Side-chain changes in a minibinder against AlbB

An arginine stands out on the helical surface of the target, AlbB, offering a positive charge amid tyrosines, a leucine and acidic side chains. All structures and binding effects described here were predicted by computation, and none was measured experimentally.

Target sequence: MSSGETTTRPVAEELVLLAAYLLSCGRGLLEEPQAYGPLRCLDAGRRVLTLVEQAGLHDERLSAVRARLDDCMCGPMEYRDLPGFLDEVCGSLITALKDSELISASTGHQE

Starting binder, 78 residues: GSIYDFLKDLFIKSDLITFVKYLQLSKGLKYEEAIELIAEYLSDFLTPEDVKKIIKGEKEFSKEAIKAFRKLKKEEFK

Backbone model:
């Protein structure tokens, strides 16, 4: 019996692969058109949010951002306004983070 | 060493996905038109449906097709 044929990779190993991807992207971007940078960031963000779900964080708003990124990067979705799309996705992500209070703790909370 | 060789294959699909979106943005192409441009250049190896299958993870990129794809990228990056 082969136990390795369908084994899901541990999240820690996926993070190492993602780090390798990001470093490879950084090296490649030195030779790629400037438009590639935002696209590589969108792809990497998509992969990070996928890993967040694999690590067990089940948040509806984060999942919606990940699904939107999947549709954009991996499907027939057309877009002509990359800045607007990025603003929209970042806004959705910030809203999700504020609901979890991850970003509100450092400056605006004083008692 | 060997982890980087393994990662090259994983990155090739991400690179195809990214390149399709690059063509859409840089040339104003619809998704299908970008796929057809790639398939036309790689016509010795791939049909448009093959390109879509690779993006979906339903087909693998052959070594020969990878080399041709990398050449196409360099041509388009000029």
């Amino acid at each position: 019996m082969s136990s390795g044929e369908t084994t899901t990779r541990p999240v820690a190993e996926e993070l190492v692969l993602l780090a390798a991807y990001l470093l490879s992207c950084g090296r490649g971007l030195l030779e790629e058109p400037q438009a590639y940078g935002p696209l590589r960031c969108l792809d990497a963000g998509r992969r990070v949010l996928t890993l967040v779900e694999q690590a067990g964080l089940h948040d509806e708003r984060l999942s919606a951002v990940r699904a939107r990124l999947d549709d954009c990067m991996c499907g027939p979705m057309e877009y002509r306004d990359l800045p607007g799309f990025l603003d929209e996705v970042c806004g959705s992500l910030i809203t999700a983070l504020k609901d979890s209070e991850l970003i509100s703790a450092s400056t605006g909370h004083q008692e | 060493g060997s982890i980087y060789d393994f990662l090259k294959d994983l990155f090739i699909k991400s690179d195809l996905i990214t390149f399709v979106k690059y063509l859409q943005l840089s040339k104003g192409l619809k998704y299908e038109e970008a796929i057809e441009l790639i398939a036309e250049y790689l016509s010795d190896f791939l049909t448009p449906e093959d390109v879509k299958k690779i993006i979906k993870g339903e087909k693998e990129f052959s070594k020969e097709a990878i080399k041709a794809f990398r050449k196409l990228k360099k041509e388009e990056f000029k």

The binder initially lay against AlbB mainly through its first helix. Its Asp15 formed a salt bridge with that arginine, Arg40, while its Lys21 hydrogen-bonded to the target backbone at Cys72, Gly75 and Met77. Each variant was made from, and compared with, the best design so far.

The first change, T18V, raised predicted affinity. Threonine in the first helix had rested against target Tyr36 and Leu39; valine kept both and also reached Arg40 and Asp43. Exchanging a hydroxyl for a methyl probably suited the nonpolar surfaces of the tyrosine and leucine. Val18 was carried forward.

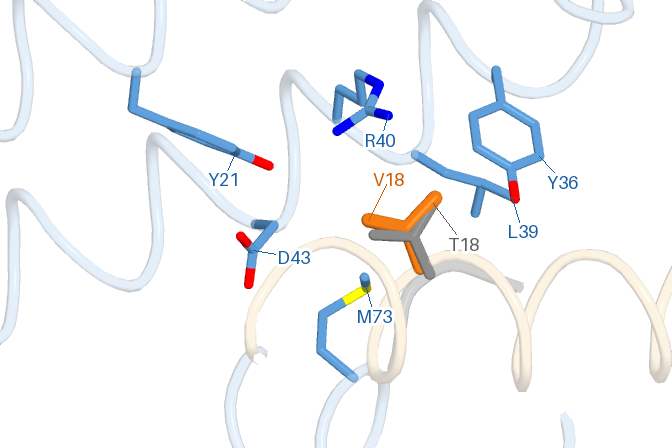
T18V beside target Tyr36, Leu39, Arg40 and Asp43, with the old side chain gray, the new one orange and target residues blue. Throughout, dashed lines are the polar contacts of just the one model drawn; some don't hold up in repeat predictions, and the text doesn't count them.

With K21R and K73A, predicted binding was essentially unchanged. Arg21 preserved the lysine's backbone hydrogen bonds and added one to target Met73, while Ala73 removed a fourth-helix positive charge near target Arg40. These apparent gains brought no net benefit, and neither change was kept.

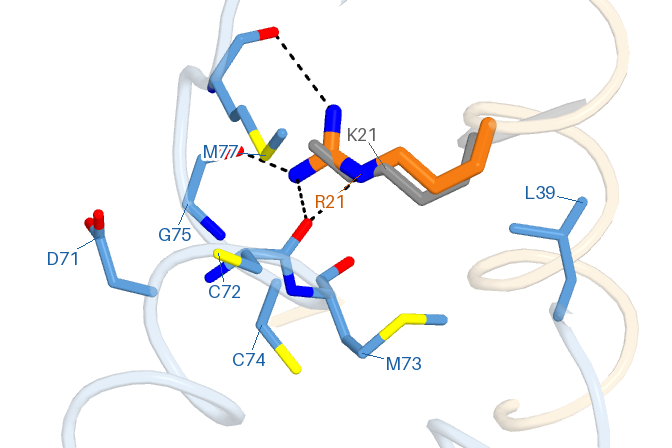
K21R near target Leu39, Cys72, Met73, Gly75 and Met77.

The variant combining F6R and S26E ranked higher. Like the phenylalanine, Arg6 lay against target Arg9 and Leu17, but it added salt bridges to Glu13 and Glu14, which may have outweighed repulsion from Arg9. At the helix's other end, Glu26 met target Ala35, where serine had made no lasting contact. Both were retained, their separate contributions unknown.

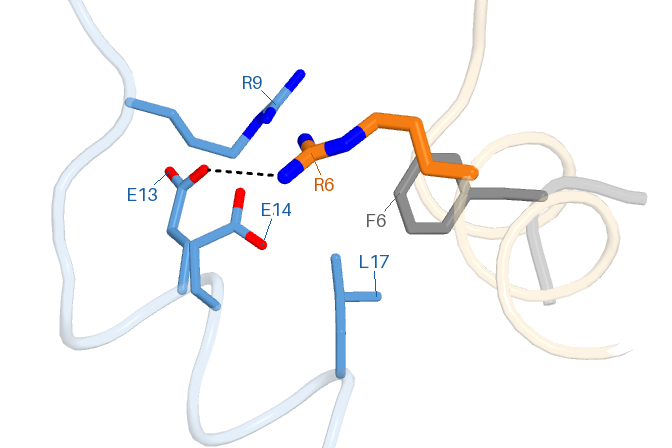
F6R among target Arg9, Glu13, Glu14 and Leu17.

Y31I, in the second helix, was predicted to weaken binding. Isoleucine still touched target Gly75 and Pro76, but binder Lys21 lost its hydrogen bond to target Met77. A flat ring may cover this loop better than a branched side chain, and Tyr31 stayed.

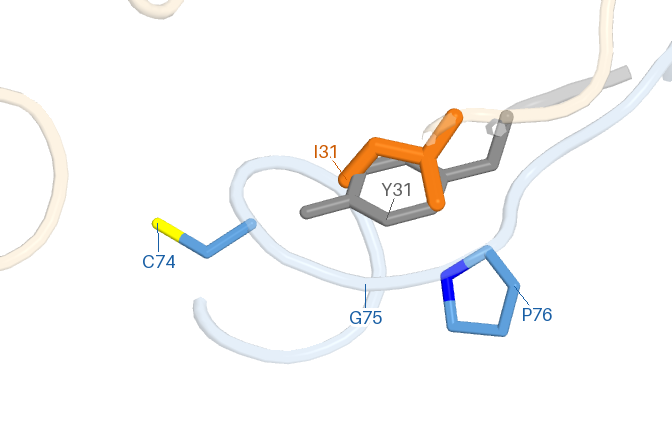
Y31I beside target Cys74, Gly75 and Pro76.

After L10H and V18E, predicted affinity fell sharply. Leu10 had contacted target Leu17, Tyr21 and Arg47, whereas histidine only grazed Leu17. Glu18 gained a salt bridge to target Arg40 and a hydrogen bond to Tyr21, but sat close to the negative Asp43. Lost packing and charge repulsion could each have contributed, and the pair was discarded.

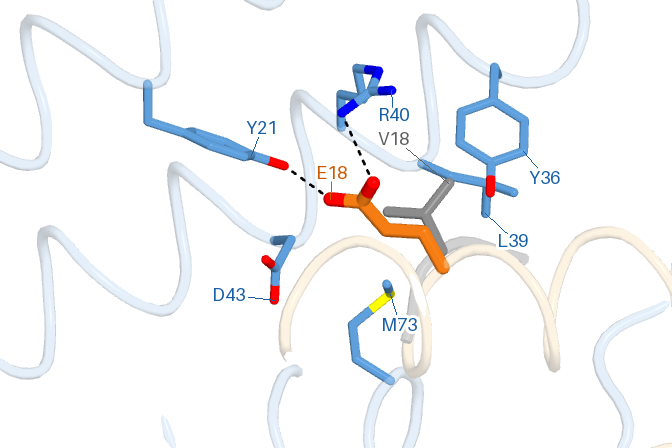
V18E among target Tyr21, Tyr36, Leu39, Arg40 and Asp43.

D15Y with Y22L ranked far lower and was set aside. Tyr15 lay against target Tyr21 and Arg40 without the aspartate's salt bridge. Leu22 kept the contact with target Tyr36 but traded Pro33 for Ala35 and Leu39. The cost may have come from the missing charge pair, the missing ring against proline, or both.

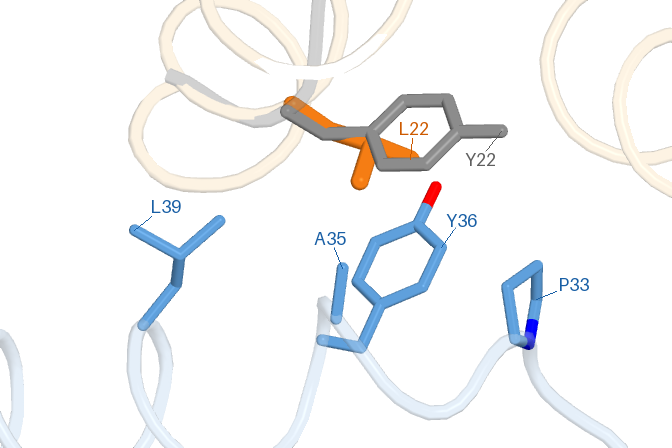
Y22L with target Pro33, Ala35, Tyr36 and Leu39.

When G1S and F11L were introduced, the modelled interface improved. Neither glycine nor serine at the binder's N-terminus engaged the target steadily, and Leu11 touched target Tyr21 and Ser24 just as phenylalanine had. The contacts therefore did not explain the gain. Both changes were carried forward.

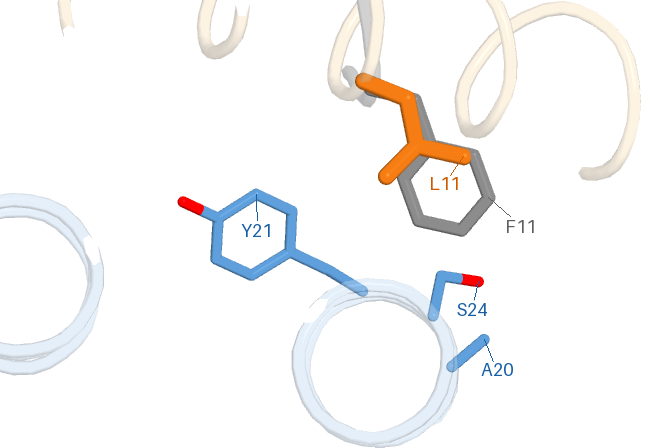
F11L beside target Ala20, Tyr21 and Ser24.

S14L and E26I made predicted binding much weaker and were dropped. Ser14 had hydrogen-bonded to target Tyr21 and Asp43, while leucine could only press against them. Ile26 maintained the contact with target Ala35. Replacing a small hydroxyl group with nonpolar bulk beside polar partners seemed the likelier cause.

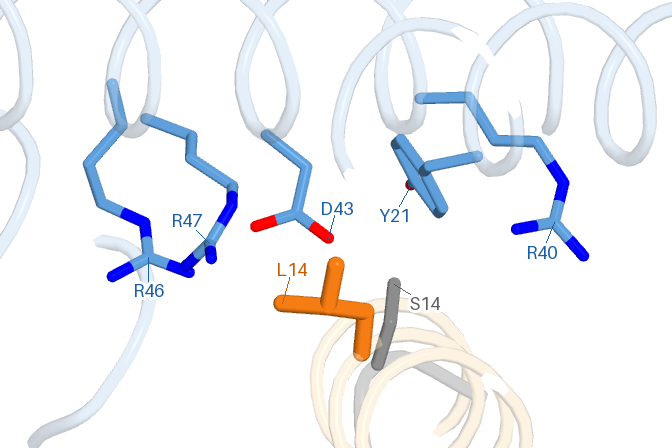
S14L among target Tyr21, Arg40, Asp43 and Arg47.

The variant carrying L10F and E26L ranked lower and was not retained. Phe10 still met target Tyr21 and Arg47 but lost Leu17, and Leu26 stayed against target Ala35. The ring may have fitted less well than leucine, although removing the glutamate could also have mattered.

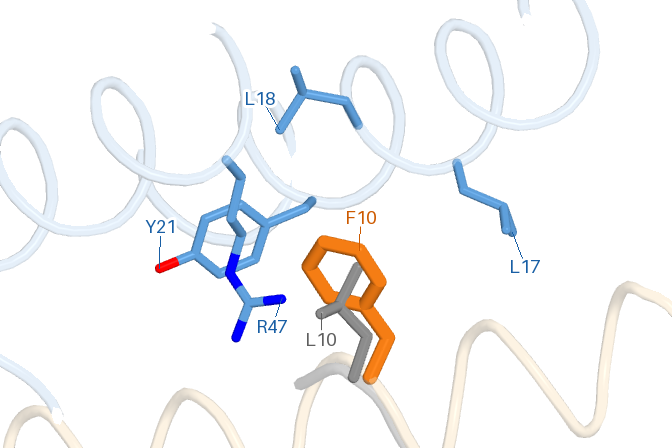
L10F near target Leu17, Leu18, Tyr21 and Arg47.

D15S together with Q24V lowered predicted affinity, so neither was kept. Ser15 merely brushed target Arg40, giving up the salt bridge, while binder position 24 had only marginal contact before and after. This suggested that the aspartate's pairing was worth its proximity to the like-charged target Glu32.

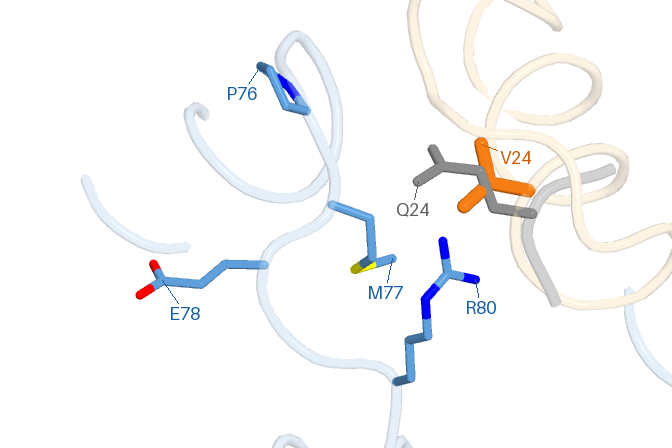
Q24V near target Pro76, Met77, Glu78 and Arg80.

L7Y and K73L left the ranking about where it was and were not adopted. Tyr7 kept target Ala20 but exchanged the leucine's contacts with Leu17 and Tyr21 for packing and a hydrogen bond at Ser24. Leu73 removed the charge near target Arg40 and scarcely reached Tyr36. Gains and losses may have cancelled.

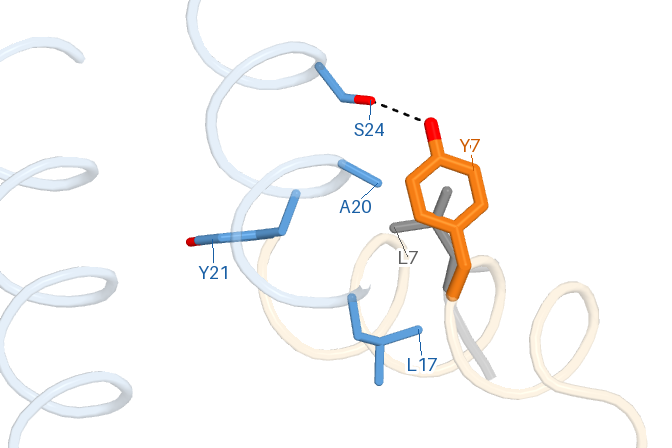
L7Y alongside target Leu17, Ala20, Tyr21 and Ser24.

With K21Q and K30H, predicted affinity held roughly steady. Gln21 hydrogen-bonded to the target backbone at Cys72, Met73 and Gly75, suggesting that a neutral donor could stand in for lysine. His30, in a binder loop, lost the contact with target Glu78. The best design so far kept both lysines.

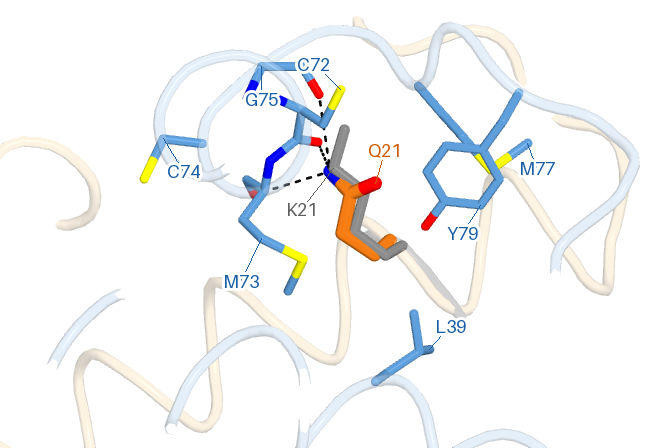
K21Q with target Leu39, Cys72, Met73, Gly75 and Met77.

D15L and V18A caused the modelled interface to deteriorate markedly and were rejected. Leu15 touched target Tyr36 and hydrogen-bonded to it through its own backbone, but the salt bridge to Arg40 was gone. Ala18 retained only Tyr36, losing target Leu39 and Arg40. Both changes thus withdrew from the same arginine, plausibly compounding the loss.

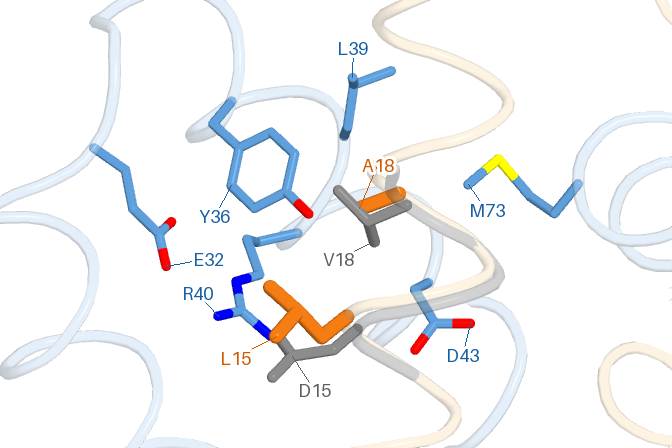
V18A and D15L among target Glu32, Tyr36, Leu39 and Arg40.

For R6M with Q24L, predicted binding was weaker. Met6 preserved the packing against target Arg9 and Leu17 but could not pair with Glu13 or Glu14. Closer contact between Leu24 and target Glu78 apparently did not compensate, and both changes were left behind.

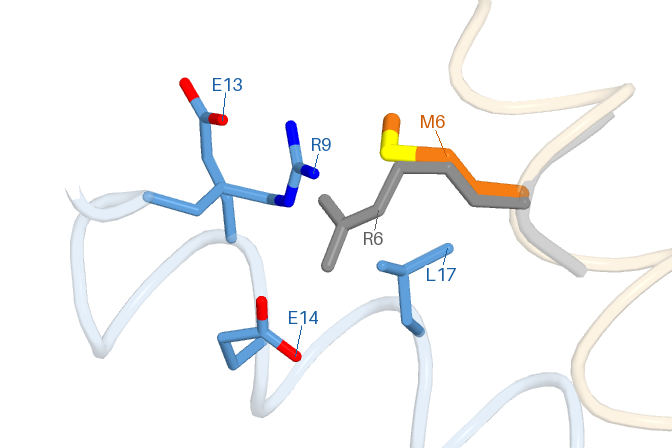
R6M beside target Arg9, Glu13, Glu14 and Leu17.

K13Q and F77L were predicted to strengthen binding. Gln13 hydrogen-bonded to target Arg47, whereas the lysine had lacked a stable partner; a neutral amide probably suited that positive neighbour better. In the fourth helix, Leu77 kept the phenylalanine's contacts with target Pro33 and Tyr36, and binder Lys73 gained packing against Tyr36 and a salt bridge to target Glu32. Either change could have helped, and both were kept.

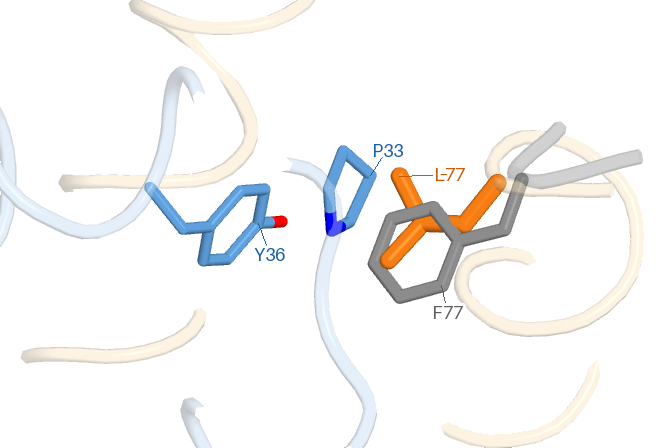
F77L next to target Pro33 and Tyr36.

The combination of K21W and E26L ranked lower and was discarded. Trp21 reached additional hydrophobic target residues, including Leu42, Leu82 and Phe85, but lost the backbone hydrogen bonds to Gly75 and Met77. Extra packing may have been a poor substitute for them. However, Leu26, still against target Ala35, had also appeared in an earlier lower-ranked variant.

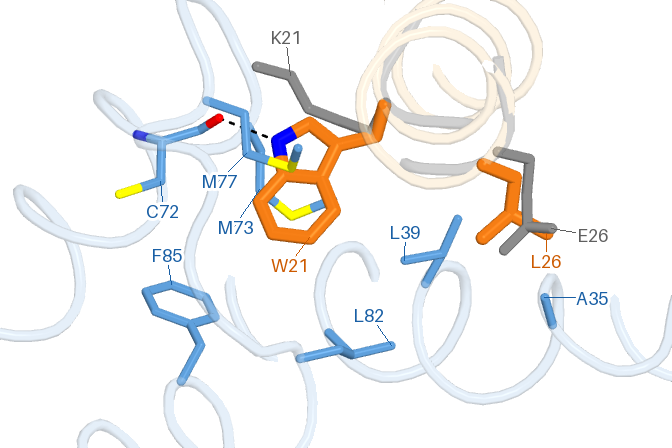
K21W and E26L with target Ala35, Leu39, Cys72, Met77, Leu82 and Phe85.

R6K with L77F reduced predicted affinity and was not carried forward. Lys6 touched only target Leu17 and lost the salt bridge to Glu14, so charge alone seemed not to replace arginine's reach. With Phe77 restored, contact with target Pro33 and Tyr36 persisted, but binder Lys73 lost its hold on target Glu32 and Tyr36.

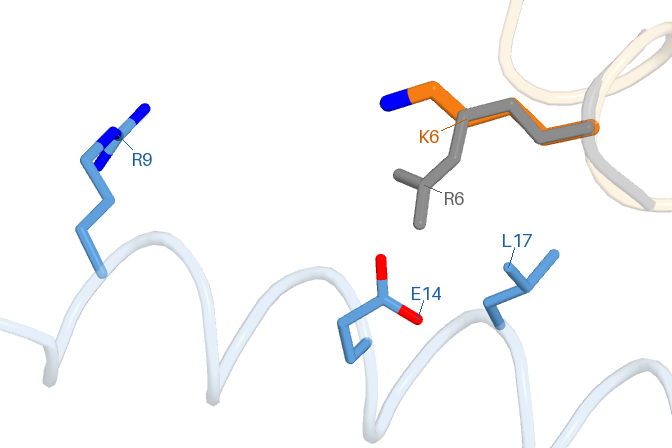
R6K near target Arg9, Glu14 and Leu17.

The best design overall carried G1S, F6R, F11L, K13Q, T18V, S26E and F77L. It ranked far higher than the start, and its interface was predicted with confidence.

Final binder sequence: SSIYDRLKDLLIQSDLIVFVKYLQLEKGLKYEEAIELIAEYLSDFLTPEDVKKIIKGEKEFSKEAIKAFRKLKKEELK

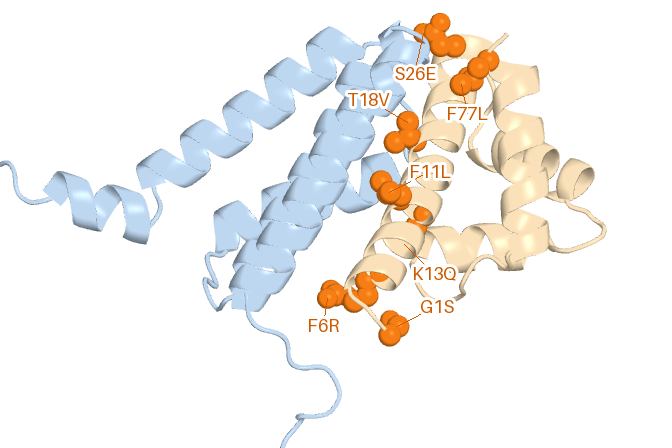
The final complex, with the target pale blue, the binder pale orange and side chains that differ from the start as orange spheres.

Overall, the predictions favored a binder whose first helix matched the polar and nonpolar patches of AlbB, although most changes came in pairs and individual preferences remain inferences. The polar anchors were binder Arg6 near target Glu13 and Glu14, Gln13 at target Arg47, a small Ser14 at target Tyr21 and Asp43, and Asp15 at target Arg40. Binder position 21 suited a long hydrogen-bond donor facing the target backbone from Cys72 to Met77, with lysine, arginine and glutamine faring similarly.

Between these anchors, the models favored moderate aliphatic side chains: binder Leu10 and Leu11 around target Tyr21, and Val18 against target Tyr36 and Leu39. Binder Tyr22 and Leu77 covered target Pro33 and Tyr36, and the ring of binder Tyr31 lay over target Gly75 and Pro76. The predictions argued against removing the salt bridges of binder positions 6 and 15, placing rings at 10 or 21, enlarging 14, making 18 smaller or acidic, and replacing Glu26 with a hydrophobic residue.